User: A glutamate sits in a loop of my target, a T9SS type A sorting domain-containing protein from a Flavobacteriales bacterium. How does this nanobody meet it?

Target: MRTEKLLLSSDGTKMFLGGKGASTTTLPELLGVYPNPTKGEIYVTYQLPEGAEQGRLELRDLLGRPLLNKSLSGSGGIVDLSQRRLSPGTVVLMLYADDINVAHTKLVVLR

Nanobody: DVQLVESGGGLVQPGGSLRLSCAASESTLSNYIVAWYRQGPGEQRELVAVINSYGSTFYADSVKGRFTISRDNAKNMVYLLMSNLRPEDTAVYYCNRDGREPWGQGTQVTVSS

This is the structural model for those sequences.
């Protein structure tokens, strides 16, 4: 198991510390939502980066209006948001680790 | 950008088993969240199972306890082991990254007595 520190970009591009000529290897995806598109079921999988102590999930619509802000009780797992009633359209999901935005993804909600 | 290819489908009797495979042609799967979907005749694709880049899994209620999603990063593969198959599992099965185009051709699973 490697224990090297990695710098992560929000688009999943992996960067090594000090990396002139750094690999274009994609970084592990930290956030996903399924199914996408959805007709009502909303499952979010997340993983906080190594060493992070607190996680938070934030949802916003495309106008930037907040829809949900949820503290995450573990360093990785599944969150069931199916009971949320979201309007049709695109929702942006943002994952925070220790108050740093570490990933985002989009969910398309169908009627 | 990432092309995924499904294989391992076939005709099987109820109660039988199959293992489906998901391969990437030119990319490493180990960094991706990969999902299996299925689409029966005249139906929309539905989520079956998900495995994230760290190995955590999720299953639709209809397959929980019967299907297992796994990854083998050394072989750059994701698998769906289907056990105790039922006629209602008949569908074309797709592996995909977050619902993104392109979808593969899928692999047909037919469960029939």

Advisor: That is target E29. It forms a salt bridge with binder R97 and hydrogen bonds with binder N31, I33 and S53. Nearby, target Y34 lies against binder I33, A35, L47 and V50. Numbering is sequential along each chain, with no antibody scheme. However plausible, these structures and binding effects are computed, not measured.

A variant that scores above the parent sequence replaces it; otherwise its mutations are dropped.

User: What does Y54->G do in the binder's CDR2?

Advisor: Y54 rests against target P28, L30 and Q47. Predicted affinity is lower with glycine. No reliable pose emerges, but losing the ring's contacts, with nothing to compensate, may be the cost.

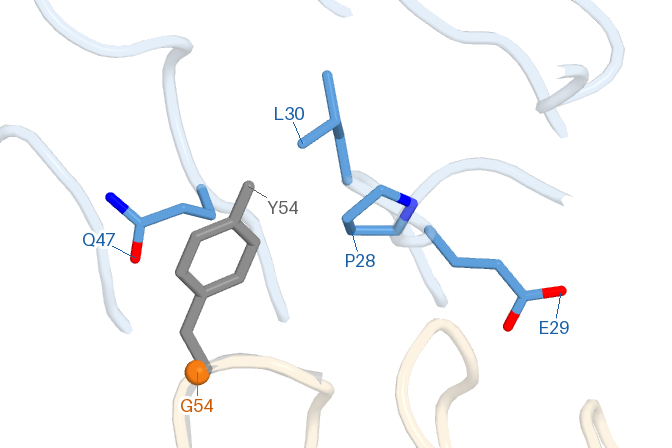
Y54->G overlaid on the parent pose, with the old side chain gray, the new residue orange and target P28, E29, L30 and Q47 blue. Here and below, any dashes link polar atoms that lie close in one sampled model; the text follows the consensus of the predictions, so the two can differ.

User: And V50->Y + D98->K?

Advisor: V50 in CDR2 contacts target Y34, while D98 in CDR3 grazes target V33, Y34, N36 and T105. This variant scores far below the parent sequence. Its placement is uncertain, and either crowding or charge reversal could be responsible.

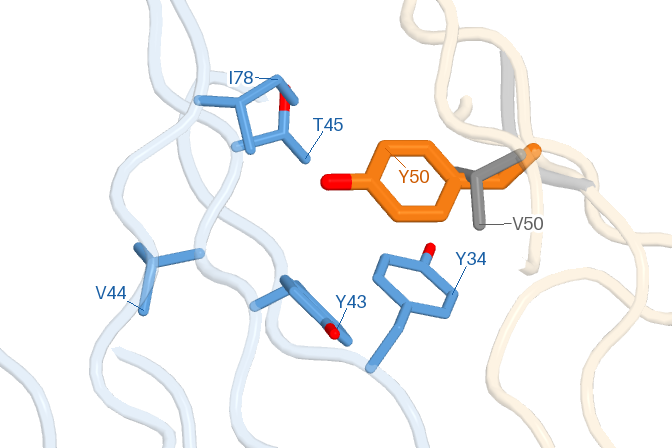
V50->Y overlaid on the parent pose near target Y34, Y43 and T45.

User: What about N31->T + F58->V?

Advisor: N31 in CDR1 hydrogen-bonds to the backbone of target T26 and E29; F58 in CDR2 covers target Y43 and I78. The pair is predicted to destabilize the complex. Without a dependable pose, neither mutation can be singled out.

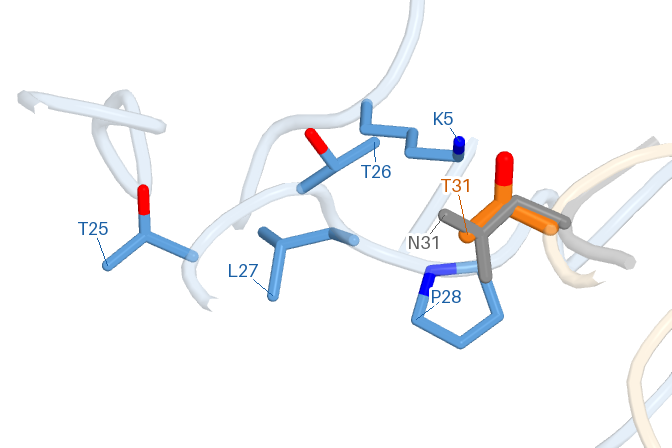
N31->T beside target T26, L27 and P28.

User: And F58->A alone?

Advisor: This removes the ring lying on target Y43 and I78. The variant is inferior by the score. Its contacts are unresolved, but alanine is probably too short to cover that hydrophobic patch.

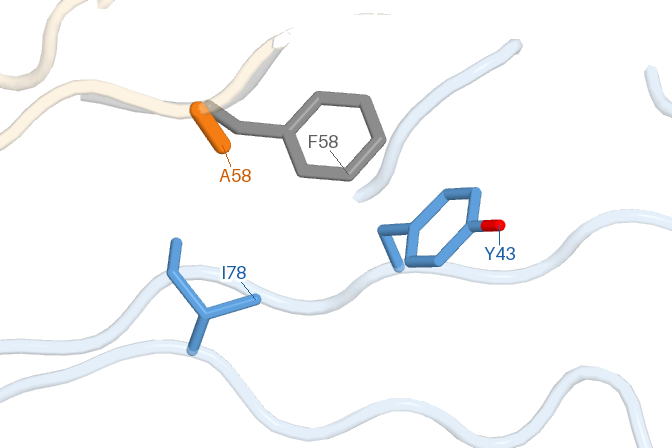
F58->A overlaid on the parent pose beside target Y43 and I78.

User: How does T57->F + R100->S fare?

Advisor: T57 in CDR2 only brushes target I78, as R100 in CDR3 does target E29. Predicted affinity is much lower. No clear pose results, and such light contacts do not explain the loss.

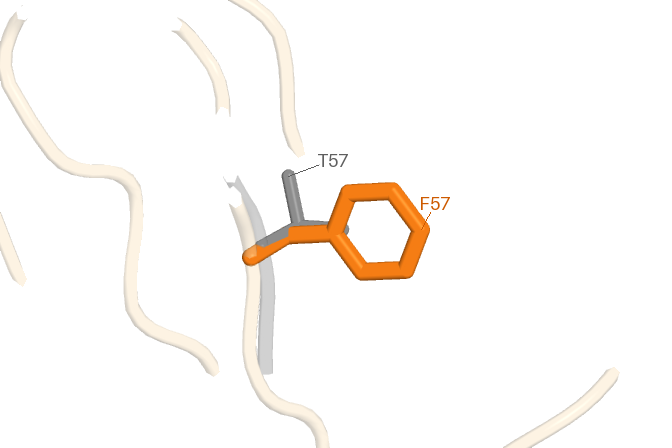
T57->F overlaid on the parent pose, with no target residue close enough to draw.

User: What about I33->V?

Advisor: I33 in CDR1 nestles among target E29, Y34 and T45. Valine scores below it. The geometry is unsettled, though a snug fit could make even one missing methyl group matter.

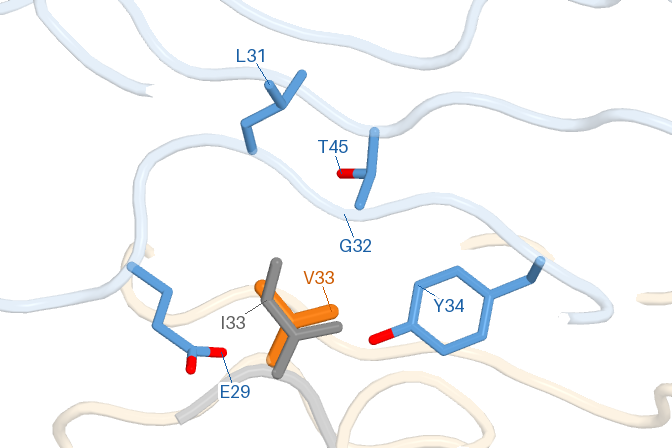
I33->V among target E29, Y34 and T45.

User: And N52->K + S53->H?

Advisor: In CDR2, N52 hydrogen-bonds to target T45, and S53 to the backbone of target E29. Together the mutations are predicted to destabilize the complex. The variant cannot be placed reliably; it may forfeit those bonds without replacing them.

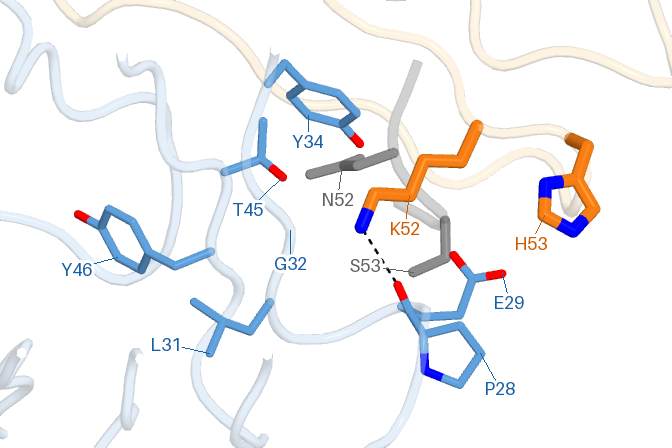
N52->K + S53->H near target P28, E29 and T45.

User: What happens with Y54->G + G99->S?

Advisor: Y54 lies on target P28, L30 and Q47, and G99 in CDR3 skims target N36. Predicted affinity is higher, so this becomes the parent sequence. S99 contacts target N36 and hydrogen-bonds to its backbone, while G54 hardly reaches target Q47. Binder N52 gains a bond to the backbone of target Y46, and binder S56 meets target G77. Since Y54->G alone scores lower, S99 appears to make the difference, at least alongside G54.

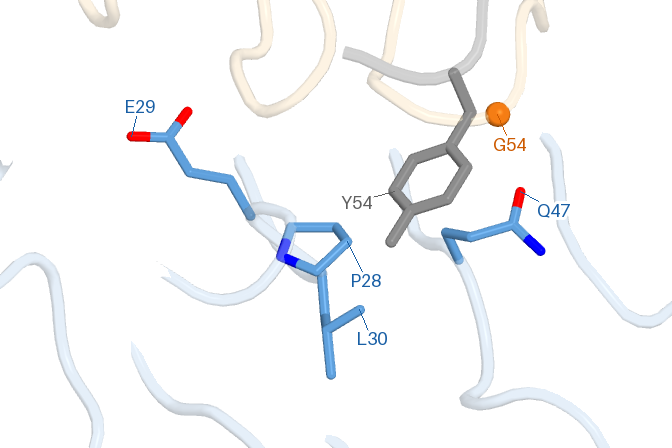
Y54->G beside target P28, E29, L30 and Q47.

User: From there, what does I33->Y do?

Advisor: I33 now touches target L31 as well as E29, Y34 and T45. Tyrosine is far inferior by the score. No trustworthy pose appears, and the ring is plausibly too large for the space.

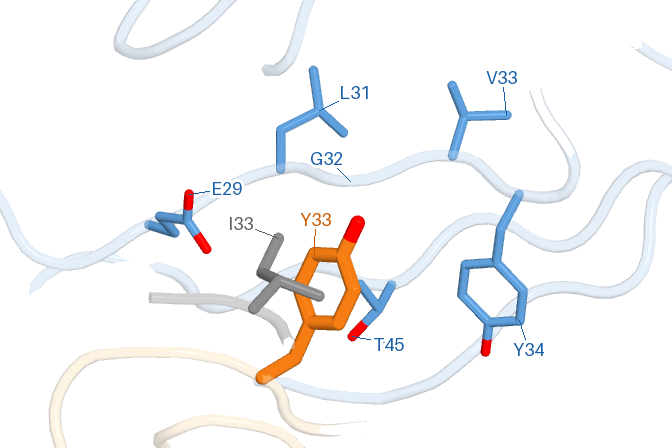
I33->Y among target E29, L31, Y34 and T45.

User: And N31->A + I33->T?

Advisor: N31 bonds to target T26 and E29 and touches target P28; I33 fills the space just described. The variant scores far below the parent sequence. Its pose is undetermined. A smaller, polar residue at 33 may fit poorly, though alanine could contribute.

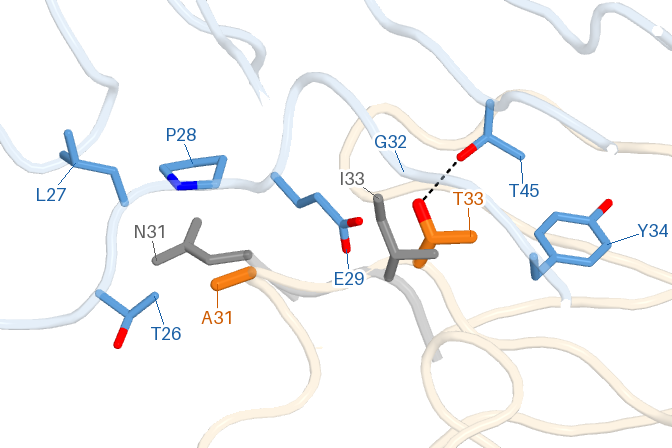
N31->A + I33->T near target T26, P28, E29 and Y34.

User: What about D98->N?

Advisor: D98 now hydrogen-bonds through its backbone to target Y34. Predicted affinity is essentially unchanged, and the parent sequence stays. N98 makes no lasting target contact, suggesting that neither the bond nor the negative charge is essential.

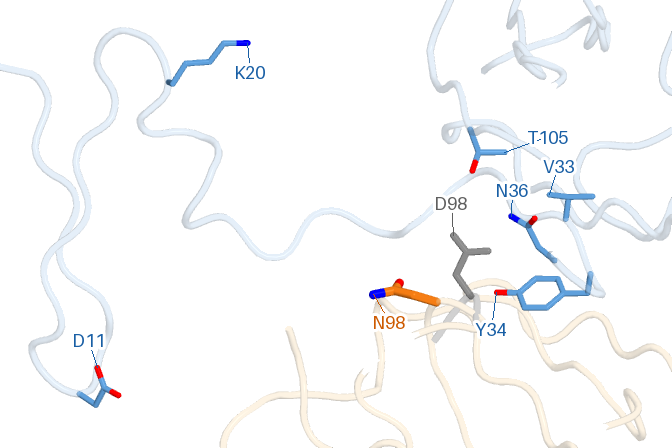
D98->N near target V33, Y34, N36 and T105.

User: And S53->K?

Advisor: S53 bonds to the backbone of target E29. Lysine is predicted to destabilize the complex greatly. Its contacts are unknown, but a long, charged side chain may be hard to accommodate against this loop.

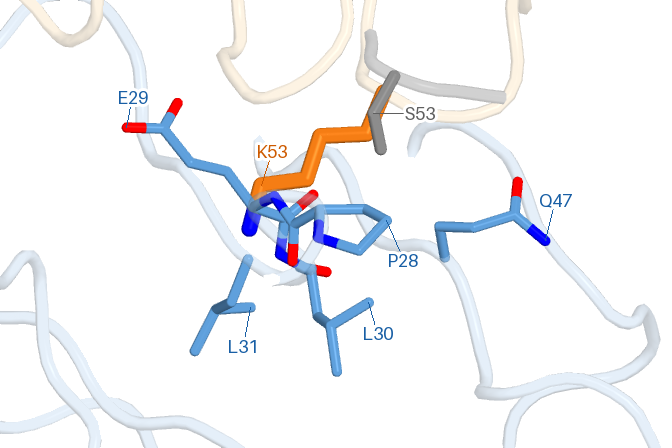
S53->K overlaid on the parent pose near target P28, E29 and Q47.

User: How does R100->Y fare?

Advisor: In this parent sequence, R100 forms a salt bridge with target E29. Predicted affinity is far lower. No convincing pose is found; losing a positive charge near the glutamate is a likely cause, which would also fit the earlier variant containing R100->S.

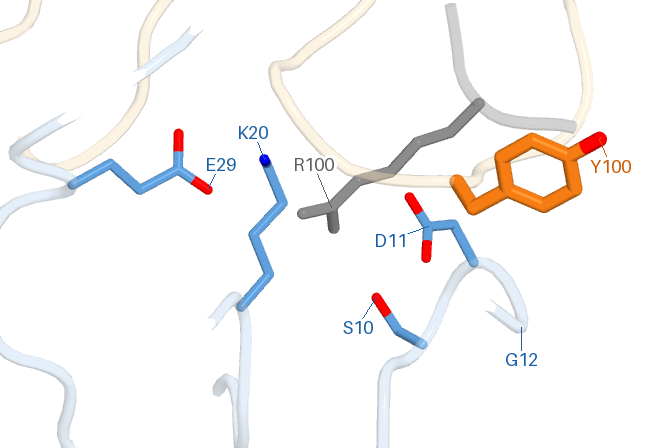
R100->Y overlaid on the parent pose near target D11, K20 and E29.

User: What about G54->E?

Advisor: G54 makes only glancing contact with target Q47. Glutamate scores far below it. The pose is uncertain and the contacts offer little explanation, though burying a charge could be costly.

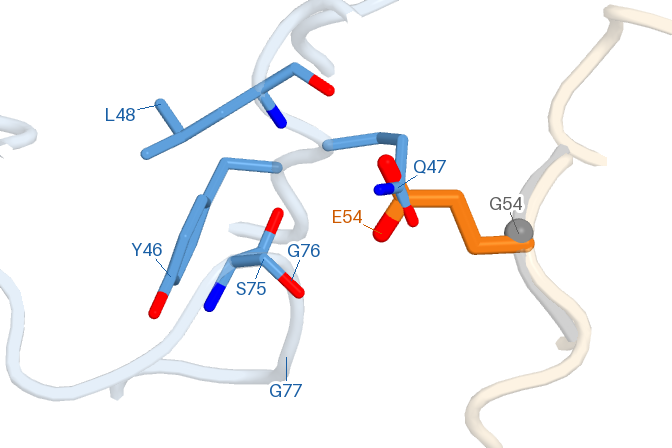
G54->E overlaid on the parent pose near target Y46, Q47 and G76.

User: And N31->I + F58->L?

Advisor: N31 bonds to target T26 and E29 and touches target P28, while F58 covers target Y43 and I78. The variant is superior by the score and becomes the parent sequence. I31 keeps the contact with target P28 and the backbone bond to target E29, and L58 covers the same patch as F58. Hydrogen bonds to target T26, Y34 and N36 disappear, and binder D61 approaches the like-charged target E41. Better hydrophobic fit may outweigh these costs, but neither mutation is isolated.

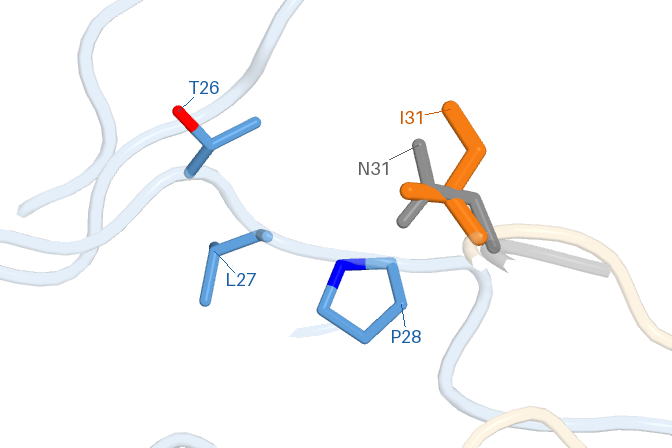
N31->I beside target T26, L27 and P28.

User: What does Y32->V + S56->I do?

Advisor: Y32 in CDR1 leans on target E29; S56 in CDR2 touches target G77 and bonds to its backbone. Predicted affinity is much lower. V32 still meets target E29, and I56 contacts target G77 and I78 without the bond. The binder shifts, and its I33 and N52 lose hold of target T45, which may explain the drop.

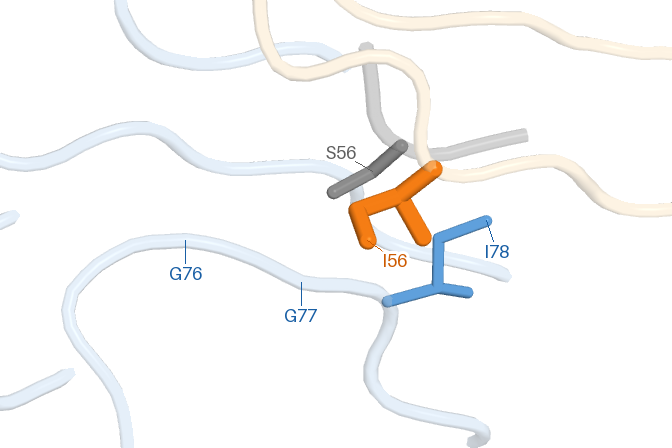
S56->I beside target G76, G77 and I78.

User: And S53->I?

Advisor: S53 touches target P28 and bonds to the backbone of target E29. Isoleucine is predicted to stabilize the complex and is carried forward. I53 lies against target E29 and Q47, and binder I31 gains contact with target T26. Added nonpolar packing seems to repay the lost hydrogen bond.

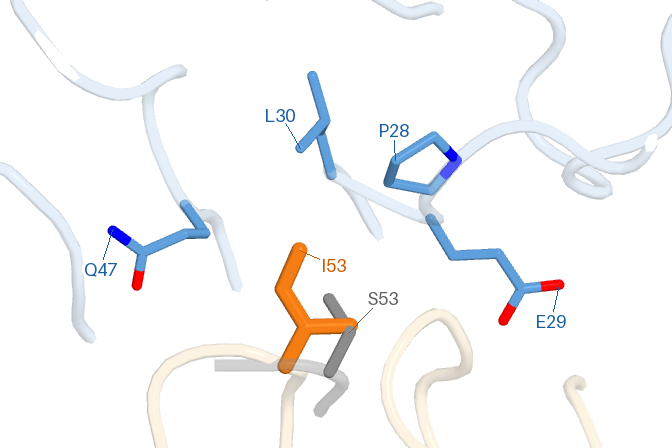
S53->I beside target P28, E29, L30 and Q47.

User: Which design is best overall, and what does this target want?

Advisor: The best carries N31->I + S53->I + Y54->G + F58->L + G99->S. Its predicted affinity is far higher than the starting design's, and its interface is modelled with confidence.

Sequence: DVQLVESGGGLVQPGGSLRLSCAASESTLSIYIVAWYRQGPGEQRELVAVINIGGSTLYADSVKGRFTISRDNAKNMVYLLMSNLRPEDTAVYYCNRDSREPWGQGTQVTVSS

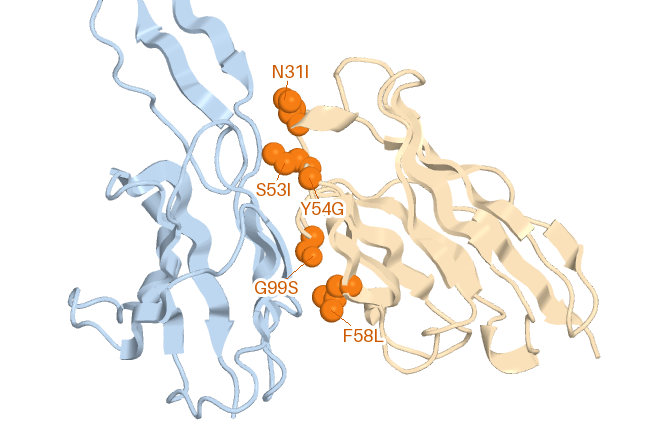
The whole final complex, with the target pale blue, the binder pale orange and side chains that differ from the start as orange spheres.

The predictions favor surrounding target E29 with backbone hydrogen bonds from binder positions 31 and 33, packing from binder Y32 and I53, and a salt bridge from binder R97, with R100 retained. Binder I33, L47 and V50 give target Y34 a hydrophobic partner, and isoleucine is the best of the residues tried at 33. Binder N52 supplies hydrogen bonds to target T45 and Y46, while the small binder S56 fits against target G77.

They also favor two pairs in the binder: I31 with L58, whose side chain covers target Y43 and I78, and G54 with S99. They argue against shrinking or enlarging binder I33, trimming position 58 to alanine, placing lysine at 53 or glutamate at 54, and giving up the arginine at 100.